Tuning a minibinder against pregnancy-specific beta-1-glycoprotein 5

One tyrosine on this target offers a binder two things at once: a ring to rest against and a backbone to pair with, as strands pair in a sheet. It belongs to the Ig-like V-type domain of human pregnancy-specific beta-1-glycoprotein 5, faced here by a 77-residue minibinder. All the structures and binding outcomes below are computed, and none is measured.

Target sequence: QVTIEALPPKVSEGKDVLLLVHNLPQNLAGYIWYKGQLMDLYHYITSYVVDGQINIYGPAYTGRETVYSNASLLIQNVTREDAGSYTLHIIKRGDRTRGVTGYFTFNLYL

Starting binder: QSRPLKGFRLDLSGARDQAPAEELRIVLRFFRDAARALGSRELLREIRRIAREIKEAQPERFASVSDEEIDRILAEQ

A model of the two together, with the target as the first chain:
Amino acid sequence: QVTIEALPPKVSEGKDVLLLVHNLPQNLAGYIWYKGQLMDLYHYITSYVVDGQINIYGPAYTGRETVYSNASLLIQNVTREDAGSYTLHIIKRGDRTRGVTGYFTFNLYL
Amino acid sequence: QSRPLKGFRLDLSGARDQAPAEELRIVLRFFRDAARALGSRELLREIRRIAREIKEAQPERFASVSDEEIDRILAEQ
């Protein structure tokens, strides 16, 4: 079961945060990060395609996000707009899978 | 709320020494799988549009990827 934690656990505006992913399944095609709880085009931040090691950036990408091969997401210079919910959609290889979804929420600390 | 549209951007410079045409095929297959998982025909339409724009902007780099192949890849499975 995929889990997500923030490093550091308490993040302040202007600092960096890593959303570290644990228990990533094997045999995956890639993953997509979304801002919020909805997985639609307007909330698509960035993704990573394992084949070819390709990054794809979506409409919610601010230029401050980096996704790594382990699915973890770095957000640099965090703003108030960055706080809130995030959804990770992991796409597994195979024709009928819906993949795996992880959810995470963080708030800023003073 | 209007679409702010920026659309999607592909960073094709970070891969190994793969030909740009093969990188585009990889991206198309990934989005096919993602769109199927989400049930999103809109994602498929946007990816088709972007792929054609990429080809038109750099026809020599993507000469081996026809519009018919783009459509075929996105329609598979």

That tyrosine is the target's Tyr57, paired with binder Arg9. The binder's first helix lays Phe30 and Phe31 on a largely hydrophobic face around target Ile56, and its second helix meets target Leu41. Every substitution is in the binder, and each candidate is built from and compared with the reference, the best design so far.

With Arg9Glu, Glu23Asp and Leu38Met together, predicted binding is unchanged. Glu9 stops packing on target Tyr57 but keeps the backbone hydrogen bond, which needs no particular side chain. Asp23 still meets target Ile54, while Met38 holds target Met39 and lets go of His89.

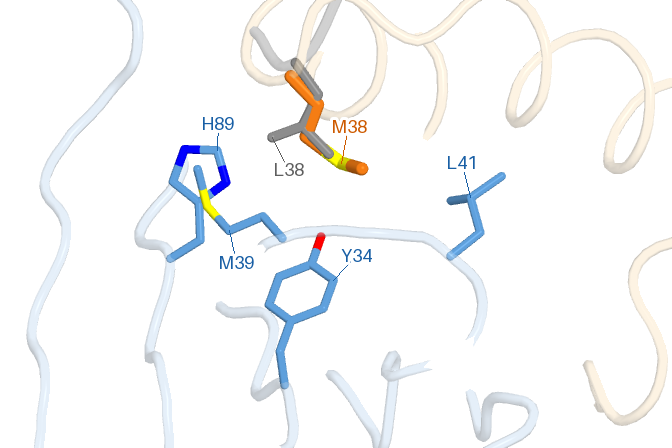
Leu38Met near target Tyr34, Met39, Leu41 and His89, with the old side chain gray, the new one orange and target residues blue. Here and below, any dashes link polar atoms that lie close in one sampled model; only those that persist from model to model count as bonds in the text.

Phe8Arg scores level with the reference. The loop phenylalanine lay against target Leu41, Tyr44, Gly58 and Pro59. With arginine the pose shifts, residue 8 pairs its backbone with target Asn55, and binder Arg9 loses its bond to Tyr57. The new arrangement may offset those losses.

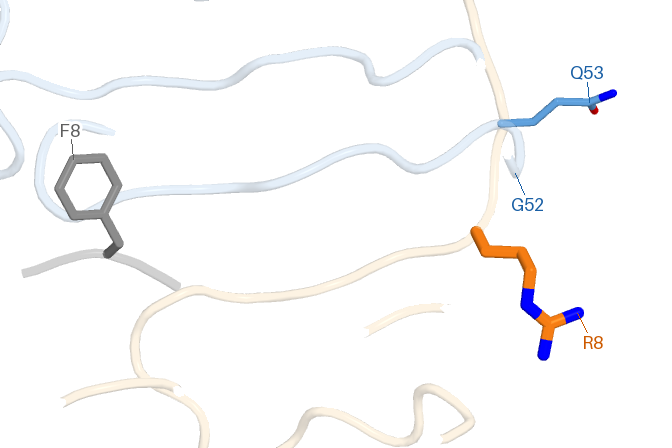
Phe8Arg with target Gly52 and Gln53, the old binder laid onto the new pose.

Glu23Lys improves predicted binding and becomes the reference. Both side chains, in the first helix, lean on target Ile54, and binder Asp11 now touches target Asn55. Lysine's longer hydrocarbon stem may suit the isoleucine, or its charge may suit nearby target Asp51, though no salt bridge appears.

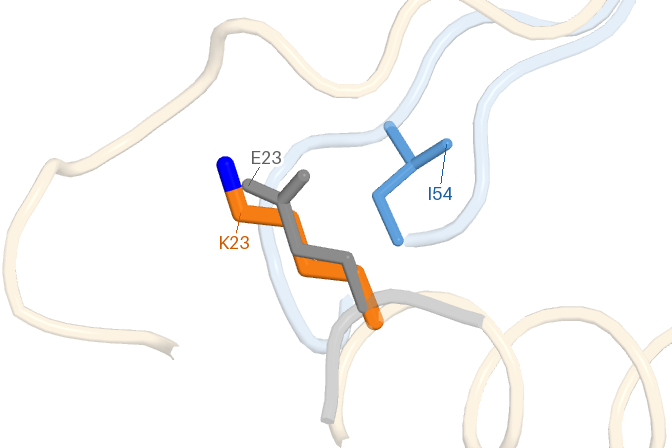
Glu23Lys beside target Ile54.

Pro4Ile leaves predicted binding unchanged. Proline in this N-terminal loop only grazed target Tyr42, and isoleucine settles against both Leu41 and Tyr42 to no evident benefit.

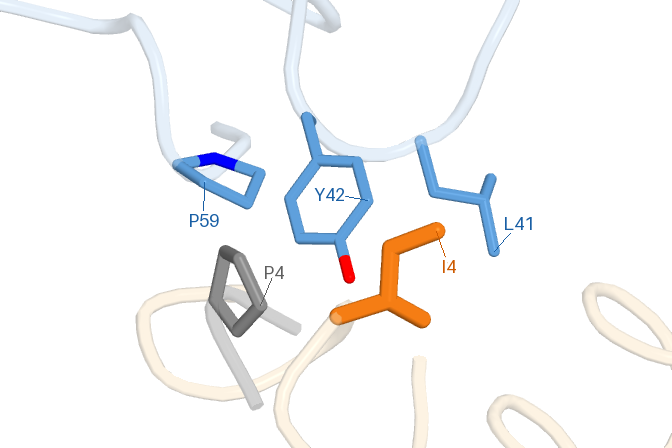
Pro4Ile with target Leu41, Tyr42 and Pro59.

Pro4Asp also scores even with the reference. Aspartate makes no lasting contact, so position 4 seems to matter little whether it touches the target or not.

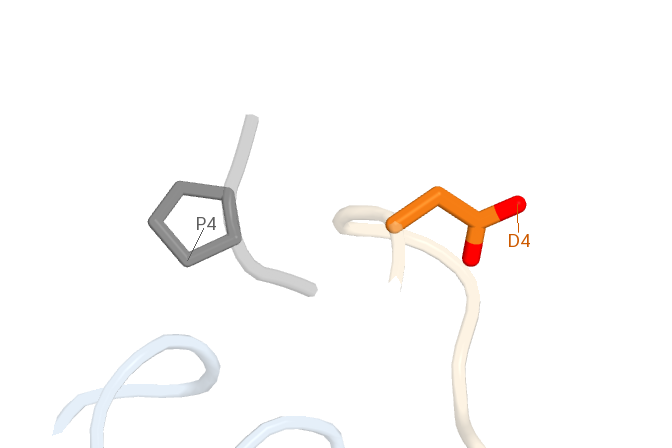
Pro4Asp, the old binder laid onto the new pose, with no target residue close enough to draw.

The candidate combining Leu12Phe, Phe31Gln and Asp33Met is expected to be a far weaker binder. It has no reliable placement, so its contacts cannot be read. Leu12 and Asp33 only brushed the target, whereas Phe31 sat on target Tyr44 and Ile56. Trading that ring for a polar amide is the natural suspect, but it is not tested alone.

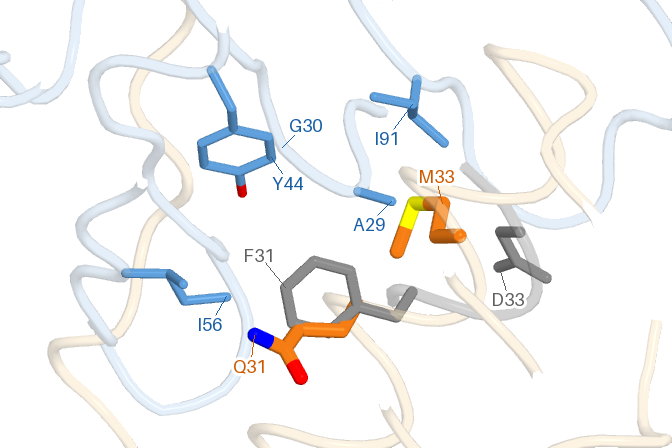
Phe31Gln and Asp33Met laid onto the earlier pose, with target Ala29, Gly30, Tyr44, Ile56 and Ile91.

Arg9His, Ile26Val and Phe30Tyr together score below the reference. His9 and Val26 keep their predecessors' partners. Tyr30 stays in the hydrophobic patch and hydrogen bonds to the backbone of target Tyr31, but loses Ile56. Accommodating the hydroxyl may displace the ring, although the other substitutions could share the blame.

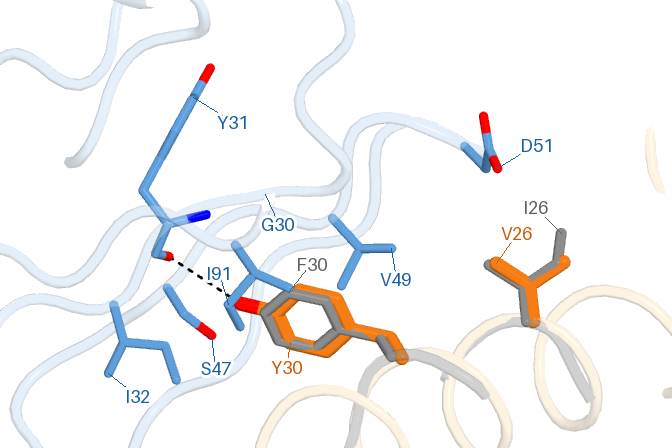
Phe30Tyr and Ile26Val with target Gly30, Tyr31, Ile32, Ser47, Val49, Asp51 and Ile91.

Phe31Trp is expected to be a stronger binder and takes over as the reference. Where phenylalanine simply packed on target Tyr44 and Ile56, tryptophan keeps Ile56 and hydrogen bonds to Tyr44. Neighbouring binder Phe30 also gains target Tyr31. An indole offers a broad nonpolar face plus an NH donor, which plausibly fits a spot lined by an isoleucine and a tyrosine.

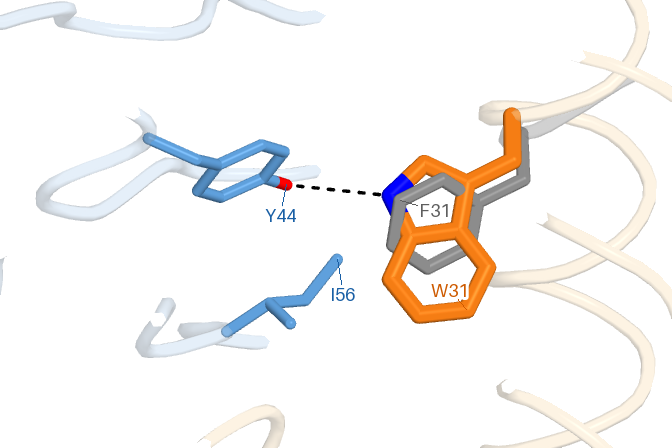
Phe31Trp with target Tyr44 and Ile56.

Predicted binding is reduced by Asp11Leu, Gln18Thr and Ile26Tyr. Strand residue Asp11 paired its backbone with target Asn55, while Leu11 only rests on Tyr57. Thr18 loses a faint contact, and Tyr26 adds target Gly52 to Asp51 and Ile54. Binder Ala15 gains a backbone bond to Gly52, and binder Arg3 leaves target Tyr42. Frayed strand pairing could explain the drop, but no substitution is isolated.

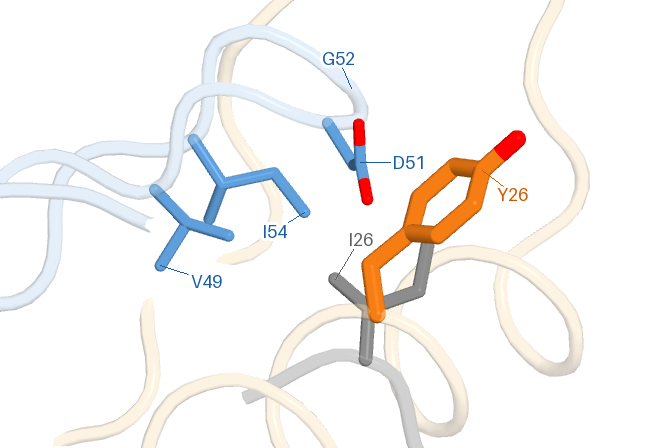
Ile26Tyr with target Val49, Asp51, Gly52 and Ile54.

Ile26Leu scores the same as the reference. The two isomers cover the same target residues, Asp51 and Ile54.

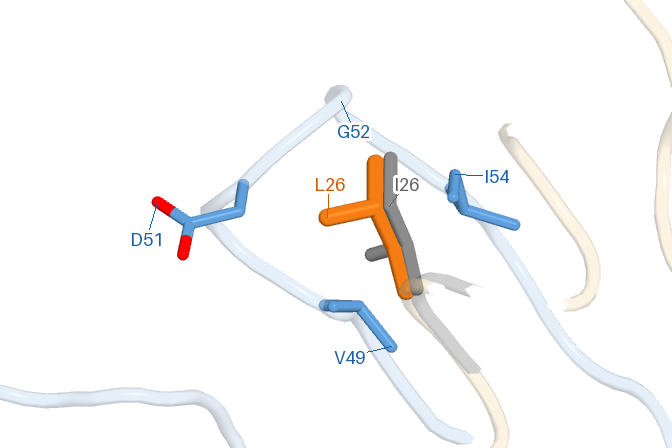
Ile26Leu with target Val49, Asp51, Gly52 and Ile54.

For Arg16Asp, predicted binding holds steady. This loop residue moves from target Gln53 to Gly52, and binder Arg3 loses its hold on target Tyr42. Even a charge reversal seems acceptable here.

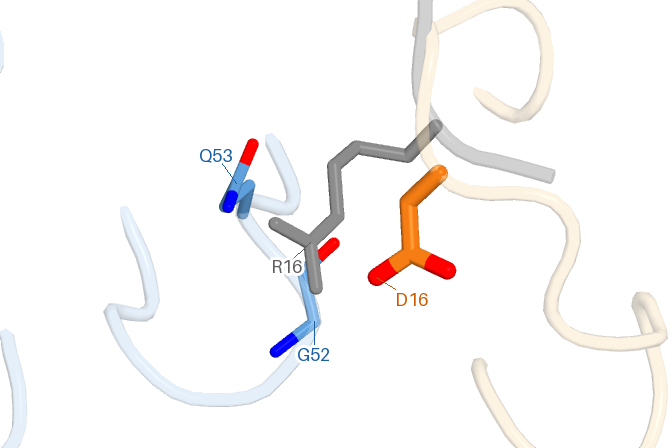
Arg16Asp with target Gly52 and Gln53.

Gln18Phe is expected to be neither a stronger nor a weaker binder. Glutamine skimmed target Gly52 and Ile54, and the ring lies on Gly52, probably too small a surface to reward it.

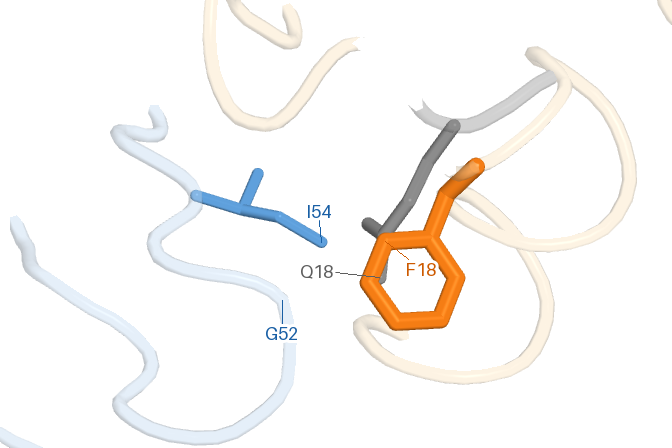
Gln18Phe with target Gly52 and Ile54.

Ser2Asp, Arg9Lys and Leu10Gln reduce predicted binding. Residue 2 stays clear of the target, and Lys9 preserves the pairing with target Tyr57. Gln10 presses a polar group against target Ile56, which leucine only brushed. Meanwhile binder Asp11 stops packing on target Asn55 and Tyr57, and binder Arg3 loses its hydrogen bond to target Tyr42. Gln10 may unsettle the strand, though the blame cannot be divided.

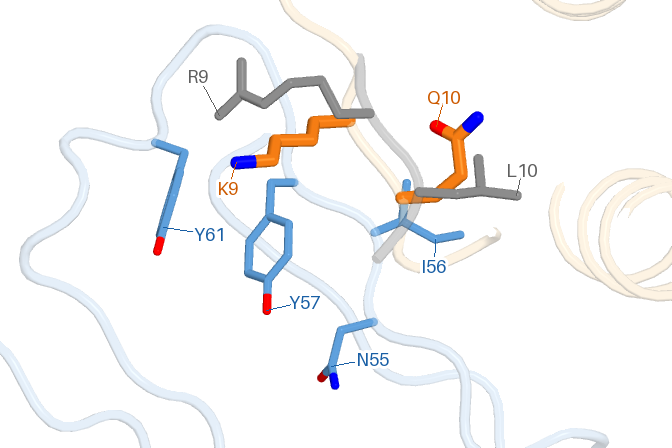
Arg9Lys and Leu10Gln with target Asn55, Ile56, Tyr57 and Tyr61.

Ile50Tyr scores below the reference. Isoleucine in the second helix lightly touched target Leu41, and tyrosine finds no steady partner. Binder Leu5 also comes off Leu41, and binder Arg3 off target Tyr42. The bulky ring may disturb how the helix and N-terminal loop sit together.

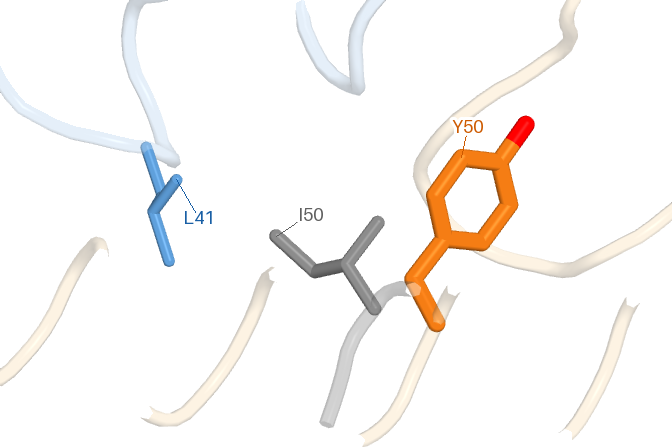
Ile50Tyr near target Leu41.

Gln77Glu makes no difference to predicted binding. The C-terminal glutamine hardly reached target Arg96, and glutamate forms no lasting contact despite its complementary charge.

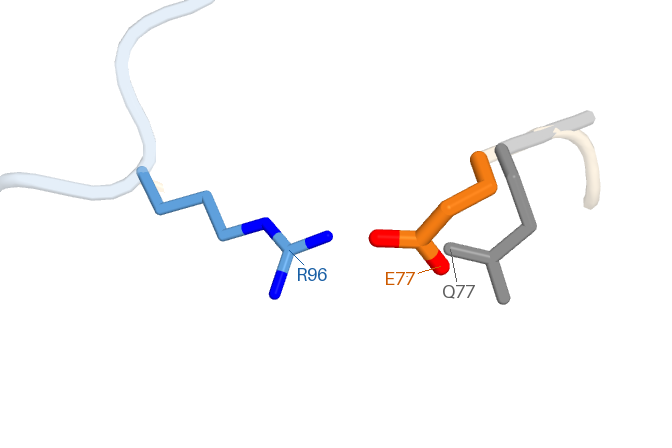
Gln77Glu near target Arg96.

Gly7Leu, Phe30Leu and Leu38Trp together score level with the reference. Leu7 meets target Pro59, and Leu30 keeps most of the hydrophobic patch but not target Tyr31. Trp38 gives up target His89, spreads over Met39, Asp40, Leu41 and Tyr44, and hydrogen bonds to Tyr34. Gains and losses may cancel, so none of these is shown to be harmless alone.

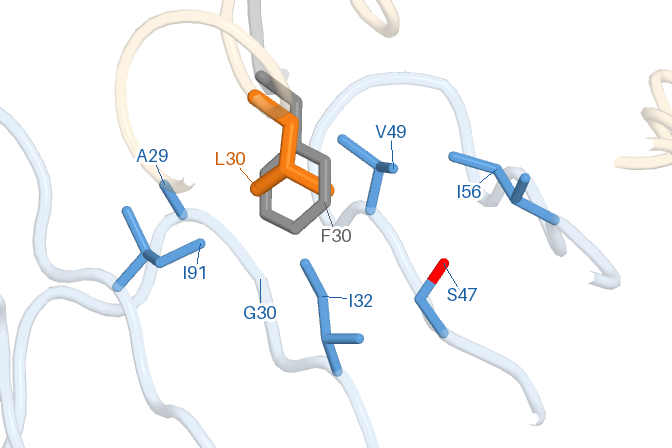
Phe30Leu with target Ala29, Gly30, Ile32, Ser47, Val49, Ile56 and Ile91.

With Ile26Lys, predicted binding is unchanged. Lysine retains target Asp51 and Ile54 and adds a salt bridge to Asp51. Such a bridge can return little more than it costs to strip water from the charges.

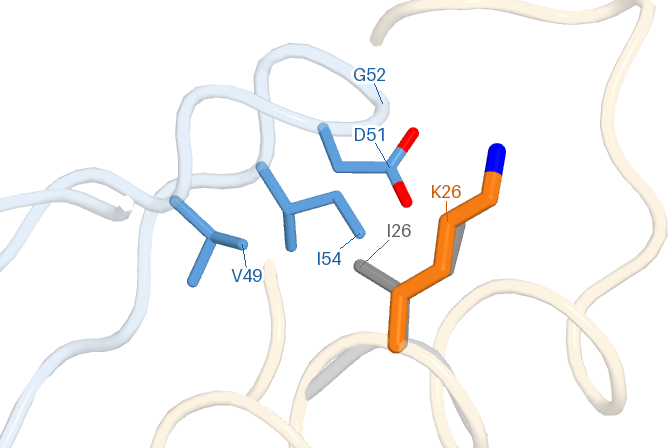
Ile26Lys with target Val49, Asp51, Gly52 and Ile54.

Ile26Leu, Ala37Asp and Ile47Leu score above the reference and are carried forward. Leu26 keeps the same partners. In the first helix, Ala37 merely touched target Arg98, whereas Asp37 hydrogen bonds to target His89 and the backbone of Gly99, with a backbone bond to Arg98 too. A short carboxylate is well suited to such donors. In the second helix, Leu47 reaches target Leu41, which Ile47 did not steadily touch. Binder Leu12 and Ala15 also gain contacts along target residues 52 to 54. Since Ile26Leu alone was neutral, the gain probably involves Asp37, Leu47 or both.

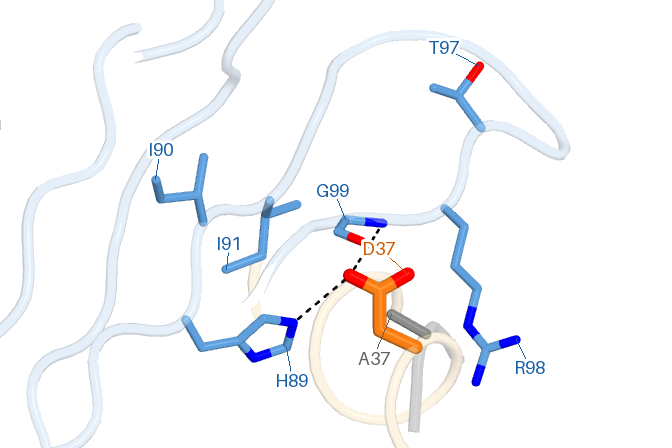
Ala37Asp with target His89, Ile90, Ile91, Thr97, Arg98 and Gly99.

That candidate is the best overall. It carries Glu23Lys, Ile26Leu, Phe31Trp, Ala37Asp and Ile47Leu, has a confidently modelled interface, and is expected to be a far stronger binder than the start.

Final binder: QSRPLKGFRLDLSGARDQAPAEKLRLVLRFWRDAARDLGSRELLRELRRIAREIKEAQPERFASVSDEEIDRILAEQ

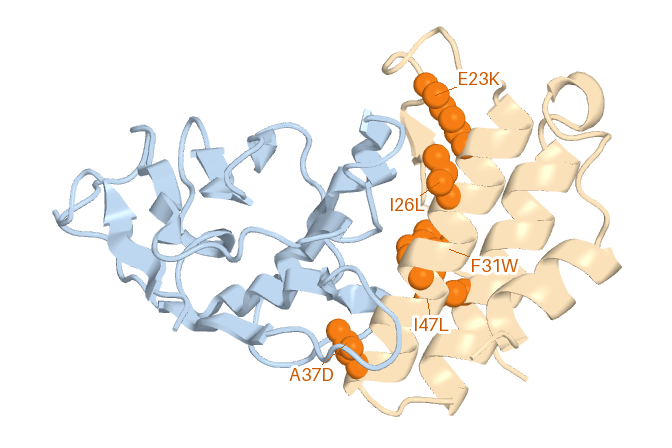
The final complex, target pale blue and binder pale orange, with side chains that differ from the start as orange spheres.

The predictions favor a hydrophobic centre on the target's Ile32, Val49, Ile56 and Ile91, with a nonpolar side chain at binder position 30 and tryptophan at 31 to reach target Tyr44. They favor lysine at binder 23 over target Ile54, and backbone pairing of binder 9 and 11 with target Tyr57 and Asn55. Binder 26 accepts isoleucine, leucine or lysine. Aspartate at binder 37, facing target His89, and leucine at 47, on target Leu41, are favored as a pair.

The models argue against tyrosine at binder 50 and, less firmly because they came in groups, against glutamine at 10 or 31, leucine at 11, and tyrosine at 26 or 30. Substitutions at binder positions 4, 16, 18 and 77 brought no predicted gain, even when they added contact.